Mutations in an antibody Fv against a Nitrospira thioredoxin family protein

The target was a thioredoxin family protein from Nitrospira sp., possibly a single domain of it.

Target (residues given without a prefix): MRRVDFYVHSGCLSEKSILSLAVEVLKLDPTWTVTVHQLAEPDIERQGFAVLPAIVINGRTVATGVPNKEWLLRKMGEWTQLNQ

Starting Fv (heavy chain H: and light chain L:, each numbered sequentially): VH: QVQLQQSDAELVKPGASVKISCKASGYTFTDYEMHWAKQKPEQGLEWIGYINPEDGETKYNEKFKGKATLTADKSSSTAYMQLNSLTSEDSAVYFCKRHSGSHWGQGTTLTVSS VL: DIQMTQSPASLSVSVGETVTITCRASENIHGFVAWYQQKQGKSPQLLVYAADFLADGVPSRFSGSGSGTQYSLKINSLQSEDFGSYYCQHILNFPYTFGGGTRLEIK

Modelled complex:
Amino acid sequence: MRRVDFYVHSGCLSEKSILSLAVEVLKLDPTWTVTVHQLAEPDIERQGFAVLPAIVINGRTVATGVPNKEWLLRKMGEWTQLNQ
Amino acid sequence: QVQLQQSDAELVKPGASVKISCKASGYTFTDYEMHWAKQKPEQGLEWIGYINPEDGETKYNEKFKGKATLTADKSSSTAYMQLNSLTSEDSAVYFCKRHSGSHWGQGTTLTVSS
Amino acid sequence: DIQMTQSPASLSVSVGETVTITCRASENIHGFVAWYQQKQGKSPQLLVYAADFLADGVPSRFSGSGSGTQYSLKINSLQSEDFGSYYCQHILNFPYTFGGGTRLEIK
């Protein structure tokens, strides 16, 4: 699926930076499904994330923390080329 | 070109069920979420939920849990919404929509009348 | 759930006027807002996504703006084909709630 998921701990210091990155990704390529997951503590434990924030492209974690926007767009472009 | 073709209008009695179809063409069906919305006359739009056609994952607006069931058939590139236990409150136009890129079907009018 | 309060509910204006429609979210939605136009008897069509990006083919007299909880759609120099209904929708998290709509009518 042409999908990028952003997982963030709700109320965490990185939340605004991740949400800003996610909306910028949506602006630059609206053909991608951009989904944000604002997780509370019970959800974090249930989902098994070791480190947040996490960015997942098509089921695979490609970054933890807040990556550079251009780097993330390149990773999404790599998926597009591999799935043509 | 992305196209979503919905099934024809339905006139049904209270208590019945209906199944509305949404046939997709012009793109890879399993690569994109399909969303559904309800529009009552003069009452605006309500988001119902979505389905991931690749694996069948669904999410529903709590208001529509138990009312709507979303499915997809990969082989025919068709998404479906079943509505159960119909009442006059279910009379509306129902839309399918490919979420990314925002492509809408033409709508399916449901009239529930005794 | 995030509520979207849209105003005004209806508006009578003349061709050539400038119109502003607003949506207030019950919480910060970080620019995850879309705006749609729906002409009578038709499906909605995307005008603006991510708060301020115009969809392909949308005339430049349309613009989106806002941040945080406050977002606006502006139509400069209204044309006769612009009459109809307008909706905002947040797409931050589920459920993806719509605003109540604005009916734009000719005066």
């Amino acid at each position: 699926m042409r999908r990028v998921d952003f997982y963030v701990h709700s109320g965490c210091l990185s939340e605004k930076s991740i949400l800003s990155l996610a909306v910028e990704v949506l602006k630059l390529d609206p053909t991608w499904t951009v989904t944000v997951h604002q997780l509370a503590e019970p959800d974090i434990e249930r989902q098994g994330f070791a480190v947040l924030p996490a960015i997942v492209i098509n089921g695979r974690t490609v970054a933890t923390g807040v990556p550079n926007k251009e780097w993330l767009l390149r990773k999404m472009g790599e998926w597009t080329q591999l799935n043509q | 070109q992305v196209q979503l073709q919905q099934s024809d209008a339905e006139l049904v009695k209270p208590g019945a069920s209906v199944k509305i179809s949404c046939k997709a063409s012009g793109y890879t069906f399993t690569d994109y979420e399909m969303h559904w919305a309800k529009q009552k006359p003069e009452q605006g739009l309500e988001w119902i939920g979505y389905i991931n056609p690749e694996d069948g994952e669904t999410k529903y607006n709590e208001k529509f849990k138990g009312k709507a069931t979303l499915t997809a058939d990969k082989s025919s590139s068709t998404a479906y919404m079943q509505l159960n236990s119909l009442t006059s409150e279910d009379s509306a136009v129902y839309f399918c929509k490919r979420h990314s890129g925002s492509h809408w079907g033409q709508g399916t009018t449901l009239t529930v009348s005794s | 759930d995030i509520q979207m309060t849209q105003s005004p509910a209806s508006l009578s204006v003349s061709v050539g006027e400038t119109v502003t429609i607003t949506c207030r979210a019950s919480e910060n939605i970080h620019g995850f807002v879309a705006w749609y136009q729906q002409k009578q008897g038709k499906s909605p069509q995307l005008l603006v996504y991510a708060a301020d990006f115009l969809a392909d083919g949308v005339p430049s007299r349309f613009s989106g703006s806002g941040s945080g909880t406050q977002y606006s759609l502006k139509i400069n120099s209204l044309q006769s084909e612009d009459f109809g209904s307008y909706y905002c929708q947040h797409i931050l998290n589920f459920p993806y709630t719509f605003g109540g709509g604005t009916r734009l009518e000719i005066k």

All structures, and all verdicts on whether a mutation helped or harmed binding, were computed rather than measured.

Design 1 changed I to V at position L:29 and was predicted to be beneficial. Neither side chain made lasting contact with the target, so the contacts did not explain the gain. The mutation entered the parent sequence.

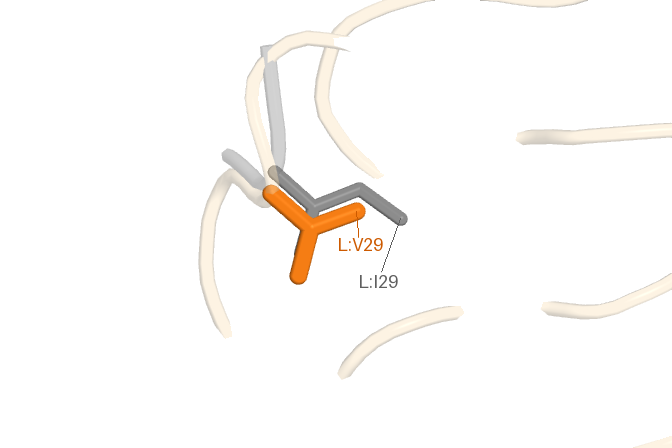
I to V at L:29, with the old side chain gray and the new one orange; target residues, blue in the close-ups, are too distant to appear here. Throughout, dashed lines are the polar contacts of just the one model drawn; the discussion ignores those that don't recur across predictions.

Design 2 combined N to F at H:52 with H to D at H:99 and was predicted to bind far more weakly. H:52 still lay against M1, and H:99 still only grazed T33. However, H:E54 and H:S100 lost hydrogen bonds to the backbones of M1 and T31, although H:D31 gained one to M1. Either the bulky ring or the new charge may have unsettled the loops. The parent sequence was kept.

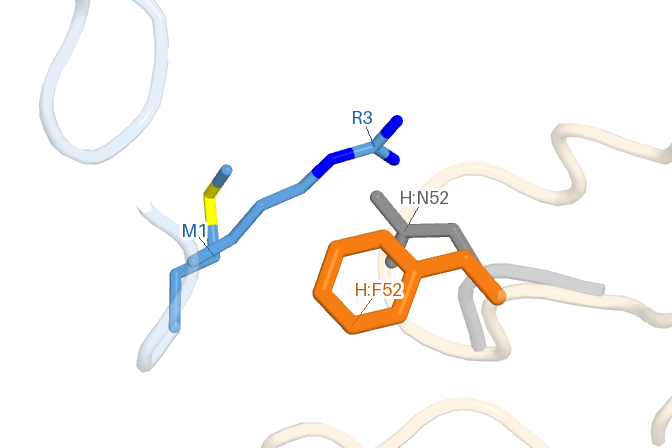
N to F at H:52, with target M1 and R3.

Design 3 changed D to G at H:31, Y to M at H:32 and Y to L at H:50, and was predicted to be strongly deleterious. The backbone hydrogen bond from H:31 to R2 disappeared, as did the ring contact from H:32 to R2 and the salt bridge from H:E57 to R3. H:L50 no longer reached the target. The hold on the target's N-terminus seemed to loosen, though no single mutation could be blamed, and none was retained.

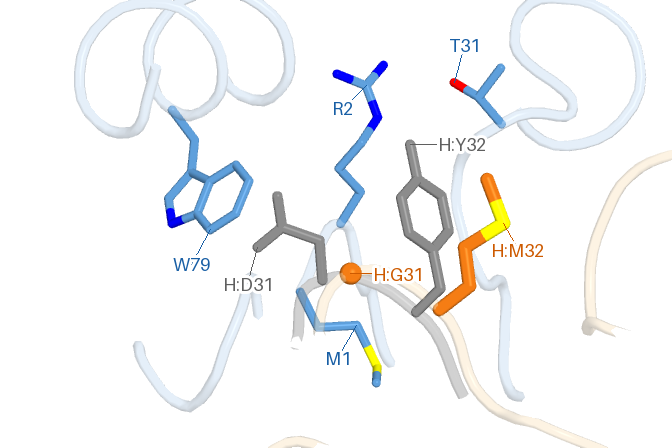
D to G at H:31 and Y to M at H:32, with target M1, R2, T31 and W79.

Design 4, E to D at H:33, was less likely to bind, by the model. Aspartate preserved the salt bridge with R3 and the contact with M1 but lost T33, while H:G101 lost its backbone hydrogen bond to P30. Charge alone was apparently insufficient without glutamate's reach, and H:E33 stayed.

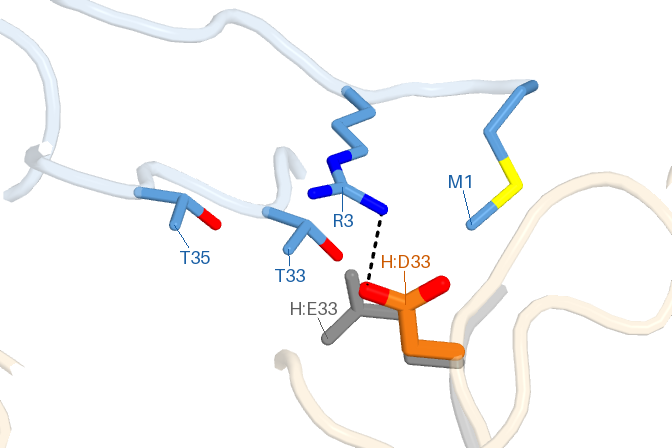
E to D at H:33, with target M1, R3, T33 and T35.

Design 5 introduced D to S at H:31, Y to W at H:32 and N to S at L:93, and was far less likely to bind, by the model. The parent residues had bonded to the R2 backbone, rested against R2 and hydrogen-bonded to Q38, respectively. The variant could not be placed reliably on the target, leaving no new contacts to interpret, and it was dropped.

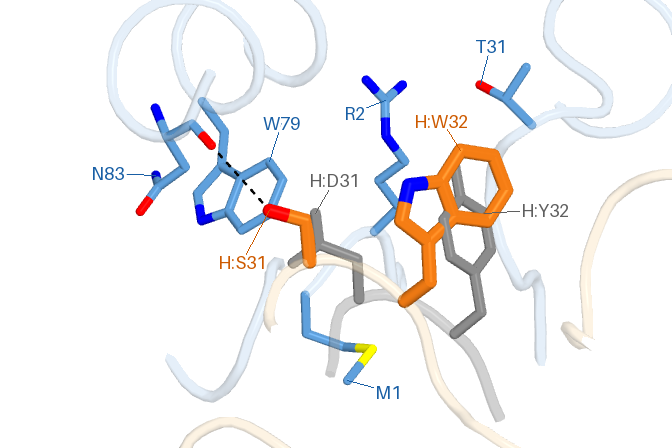
D to S at H:31 and Y to W at H:32, with target M1, R2, T31, W79 and N83.

In design 6, E to L at H:33 was predicted to destabilize the complex. Leucine kept contact with M1 and T33 but could not form the salt bridge to R3, and L:Y49 lost its hold on K27. Together with design 4, this suggested that H:33 needed both length and negative charge. Glutamate remained.

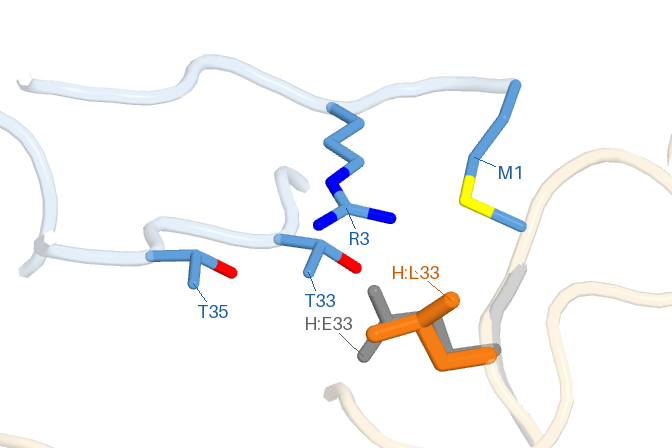
E to L at H:33, with target M1, R3, T33 and T35.

Design 7, F to K at L:53, was predicted to bind more weakly and was set aside. Both side chains lay along K27 on the target helix, but lysine replaced an aromatic surface with a like charge, a plausible cost. Farther away, H:E57 lost its salt bridge to R3 and L:F94 its contact with T35.

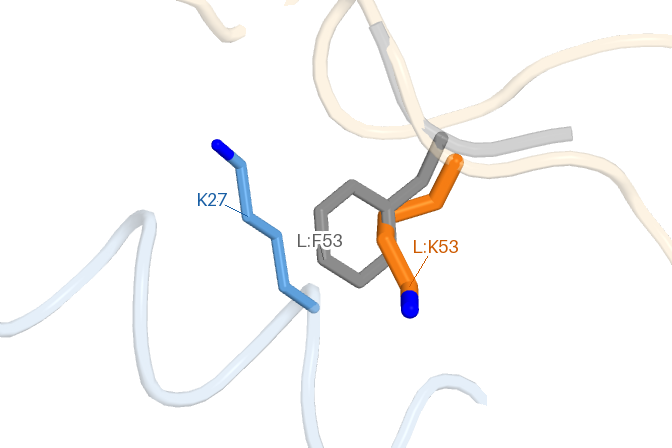
F to K at L:53, with target K27.

Design 8 joined Y to H at H:32, S to G at H:100 and F to K at L:53, and was predicted to bind more tightly. H:H32 touched T31 as well as R2. H:G100 gave up serine's hydrogen bond to the T31 backbone and only skimmed P30, T31 and T33, while L:K53 lay along K27. Because that lysine had been unfavorable alone, the gain probably involved the heavy-chain pair, whose smaller residues may have fitted the P30–T31 loop better. All three mutations passed into the parent sequence.

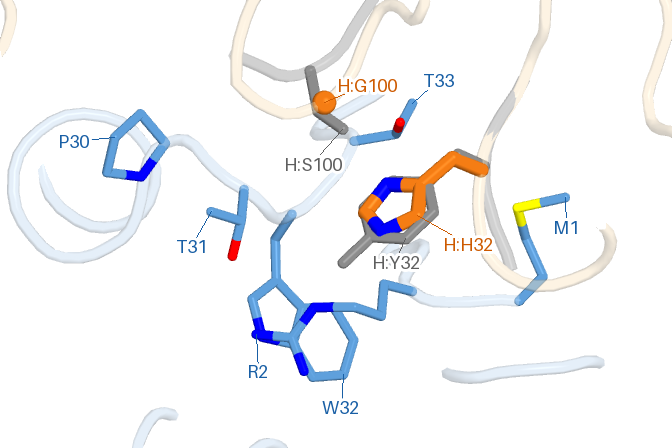
S to G at H:100 and Y to H at H:32, with target M1, R2, P30, T31, W32 and T33.

Design 9 paired H to A at H:99 with I to T at L:91 and was predicted to stabilize the complex. Alanine largely relinquished histidine's contact with T33, and the faint contact from L:91 moved from L26 to V34. Nearby, L:L92 gained a backbone hydrogen bond with V36 and L:N93 met T35. H:Y50 bonded to R3, though H:E54 and H:E57 lost their links to M1 and R3. Less bulk may have let CDR-L3 settle against the target strand, but the two effects were not separated. This became the parent sequence.

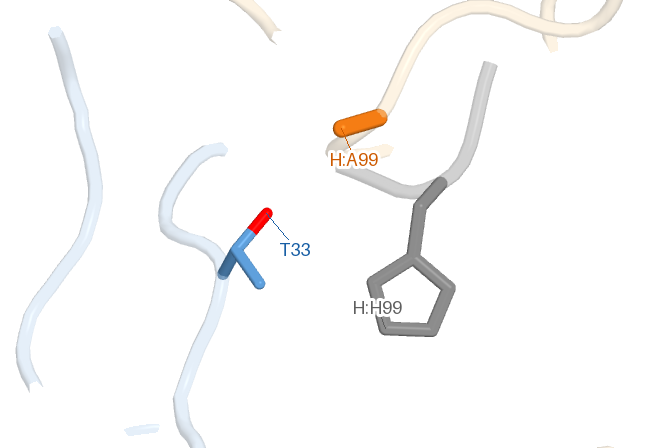
H to A at H:99, with target T33.

Design 10, G to D at H:100, was predicted to be neutral. Aspartate made fuller contact with T31, and new hydrogen bonds linked H:H32 to T31 and L:Y96 to T35. Those from H:G101 to P30 and L:Y49 to K27 were lost, so gains and losses appeared to cancel. Glycine stayed.

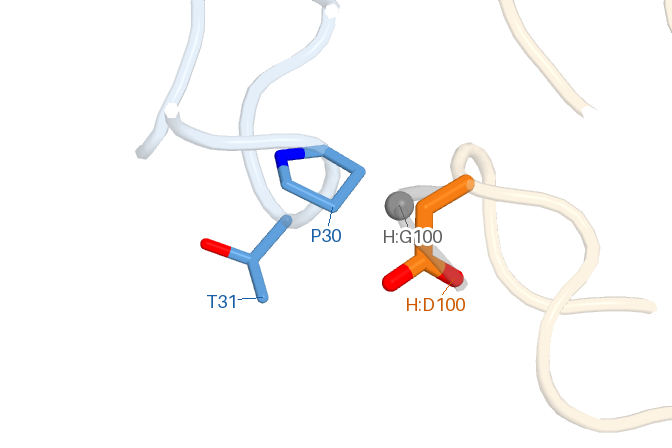
G to D at H:100, with target P30 and T31.

Design 11 changed A to V at L:50 and K to R at L:53 and was predicted to be deleterious. Valine touched L26 and K27 as alanine had, but arginine brought its positive charge close to K27, and L:Y49 lost its packing against L26 and K27. Crowding, repulsion or both could have been responsible. Neither mutation was kept.

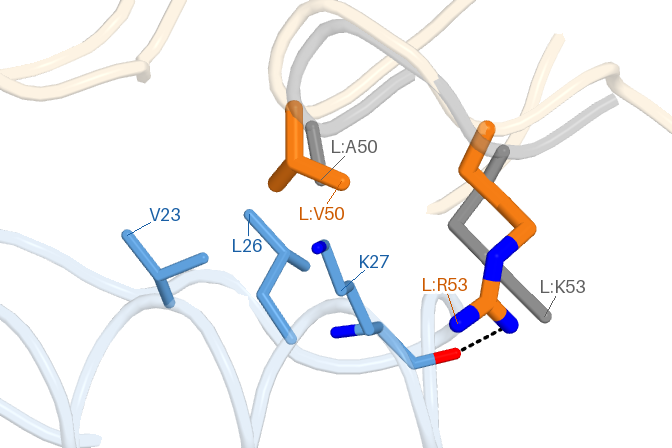
A to V at L:50 and K to R at L:53, with target V23, L26 and K27.

Design 12, D to F at H:31, left predicted binding about the same. The backbone hydrogen bond with R2 survived, and the ring added contacts with R2 and the C-terminal N83 and Q84. That extra surface evidently offered little, and the parent sequence stood.

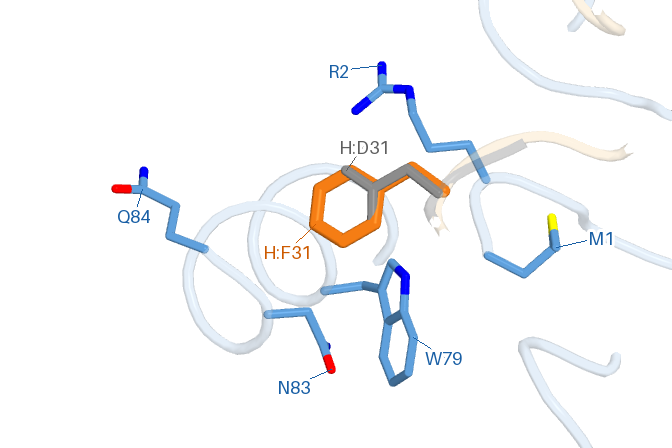
D to F at H:31, with target M1, R2, W79, N83 and Q84.

In design 13, L to I at L:92 was predicted to be neutral and was not adopted. Isoleucine lost leucine's packing against V36 but preserved the backbone hydrogen bond to it, suggesting that the main chain mattered more than the exact hydrophobic shape.

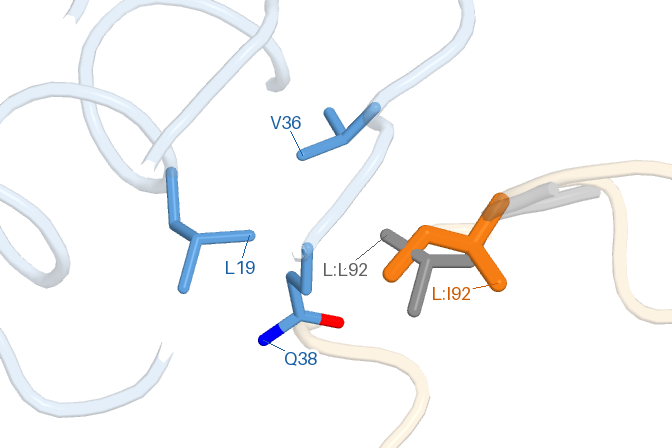
L to I at L:92, with target L19, V36 and Q38.

Design 14, Y to F at H:50, was about as likely to bind as the parent sequence, by the model. Removing the hydroxyl removed the hydrogen bond to R3 and left only a glancing contact. That bond seemed dispensable, perhaps because H:E33 already paired with R3. Tyrosine was retained.

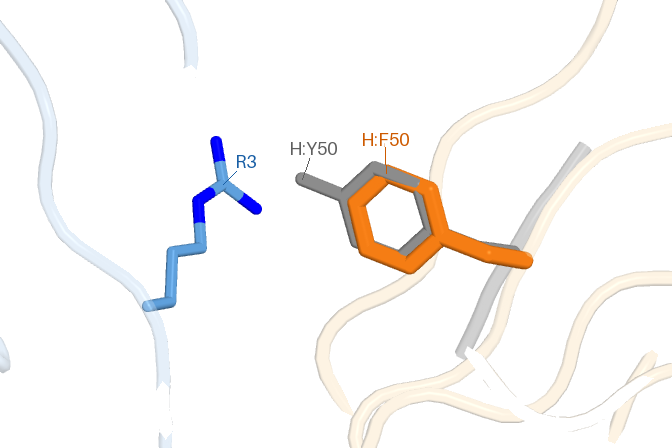
Y to F at H:50, with target R3.

Design 15 combined F to T at L:32, L to K at L:92 and Y to V at L:96, and was predicted to destabilize the complex severely. L:F32 had covered A22, V23, L26, V34 and V36, where helix meets strand. L:L92 had adjoined V36, while L:Y96 only brushed T33 and T35. No trustworthy binding arrangement emerged, and the design was discarded. Stripping the ring from this hydrophobic patch while adding a charge beside it was a likely, though unproven, cause.

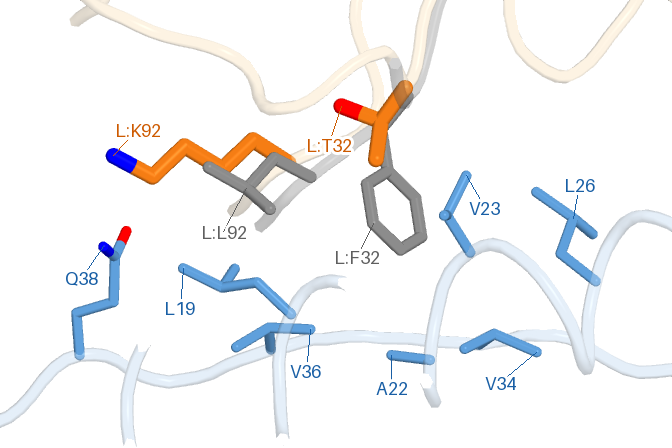
F to T at L:32 and L to K at L:92, overlaid on the parent's pose, with target L19, A22, V23, L26, V34, V36 and Q38.

Design 16, D to S at H:31, was predicted to be neutral, leaving the parent sequence unchanged. Like aspartate and phenylalanine, serine kept the backbone hydrogen bond with R2. Although the parent had since changed, this pointed toward H:W32 or L:S93 as the trouble in design 5.

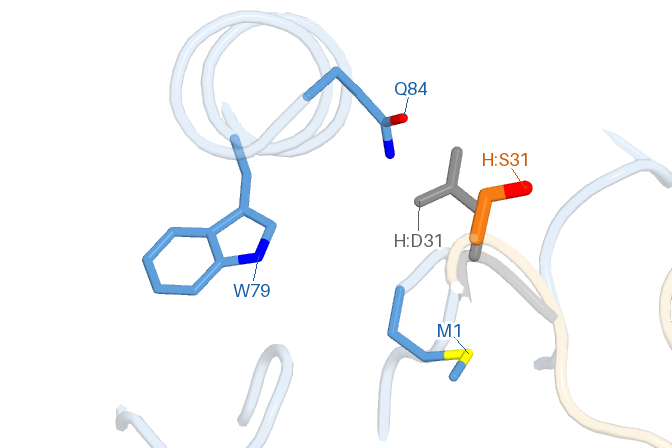
D to S at H:31, with target M1, W79 and Q84.

The best overall was design 9, which carried H:H32, H:A99, H:G100, L:V29, L:K53 and L:T91. It had a confidently modelled interface and was predicted to bind far more tightly than the starting Fv.

Final Fv: VH: QVQLQQSDAELVKPGASVKISCKASGYTFTDHEMHWAKQKPEQGLEWIGYINPEDGETKYNEKFKGKATLTADKSSSTAYMQLNSLTSEDSAVYFCKRAGGSHWGQGTTLTVSS VL: DIQMTQSPASLSVSVGETVTITCRASENVHGFVAWYQQKQGKSPQLLVYAADKLADGVPSRFSGSGSGTQYSLKINSLQSEDFGSYYCQHTLNFPYTFGGGTRLEIK

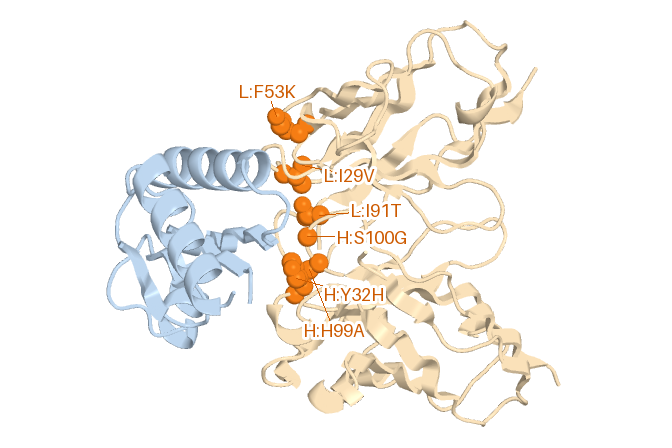
The final complex, with the target pale blue, the binder pale orange and side chains that differ from the start as orange spheres.

Overall, the predictions favored a binder that held both the target's N-terminus and its hydrophobic helix–strand patch. At the N-terminus, they favored glutamate at H:33 for R3, over a shorter acid or a hydrophobe. On the patch, the best design kept an aromatic L:F32 and an aliphatic L:92, with L:Y49, a small L:A50 and an acidic L:D52 around L26 and K27. Backbone bonds from H:31 to R2 and L:92 to V36 tolerated some side-chain variation, and the H:Y50 hydroxyl was optional.

Histidine at H:32 and small residues at H:99, H:100 and L:91 were favored as parts of combinations, and valine at L:29 on its own. The predictions argued against adding positive charge beside K27 in isolation, or together with extra bulk at L:50. They also disfavored the combinations that put glycine at H:31, methionine or tryptophan at H:32, phenylalanine at H:52 with aspartate at H:99, or polar residues at L:32 and L:92.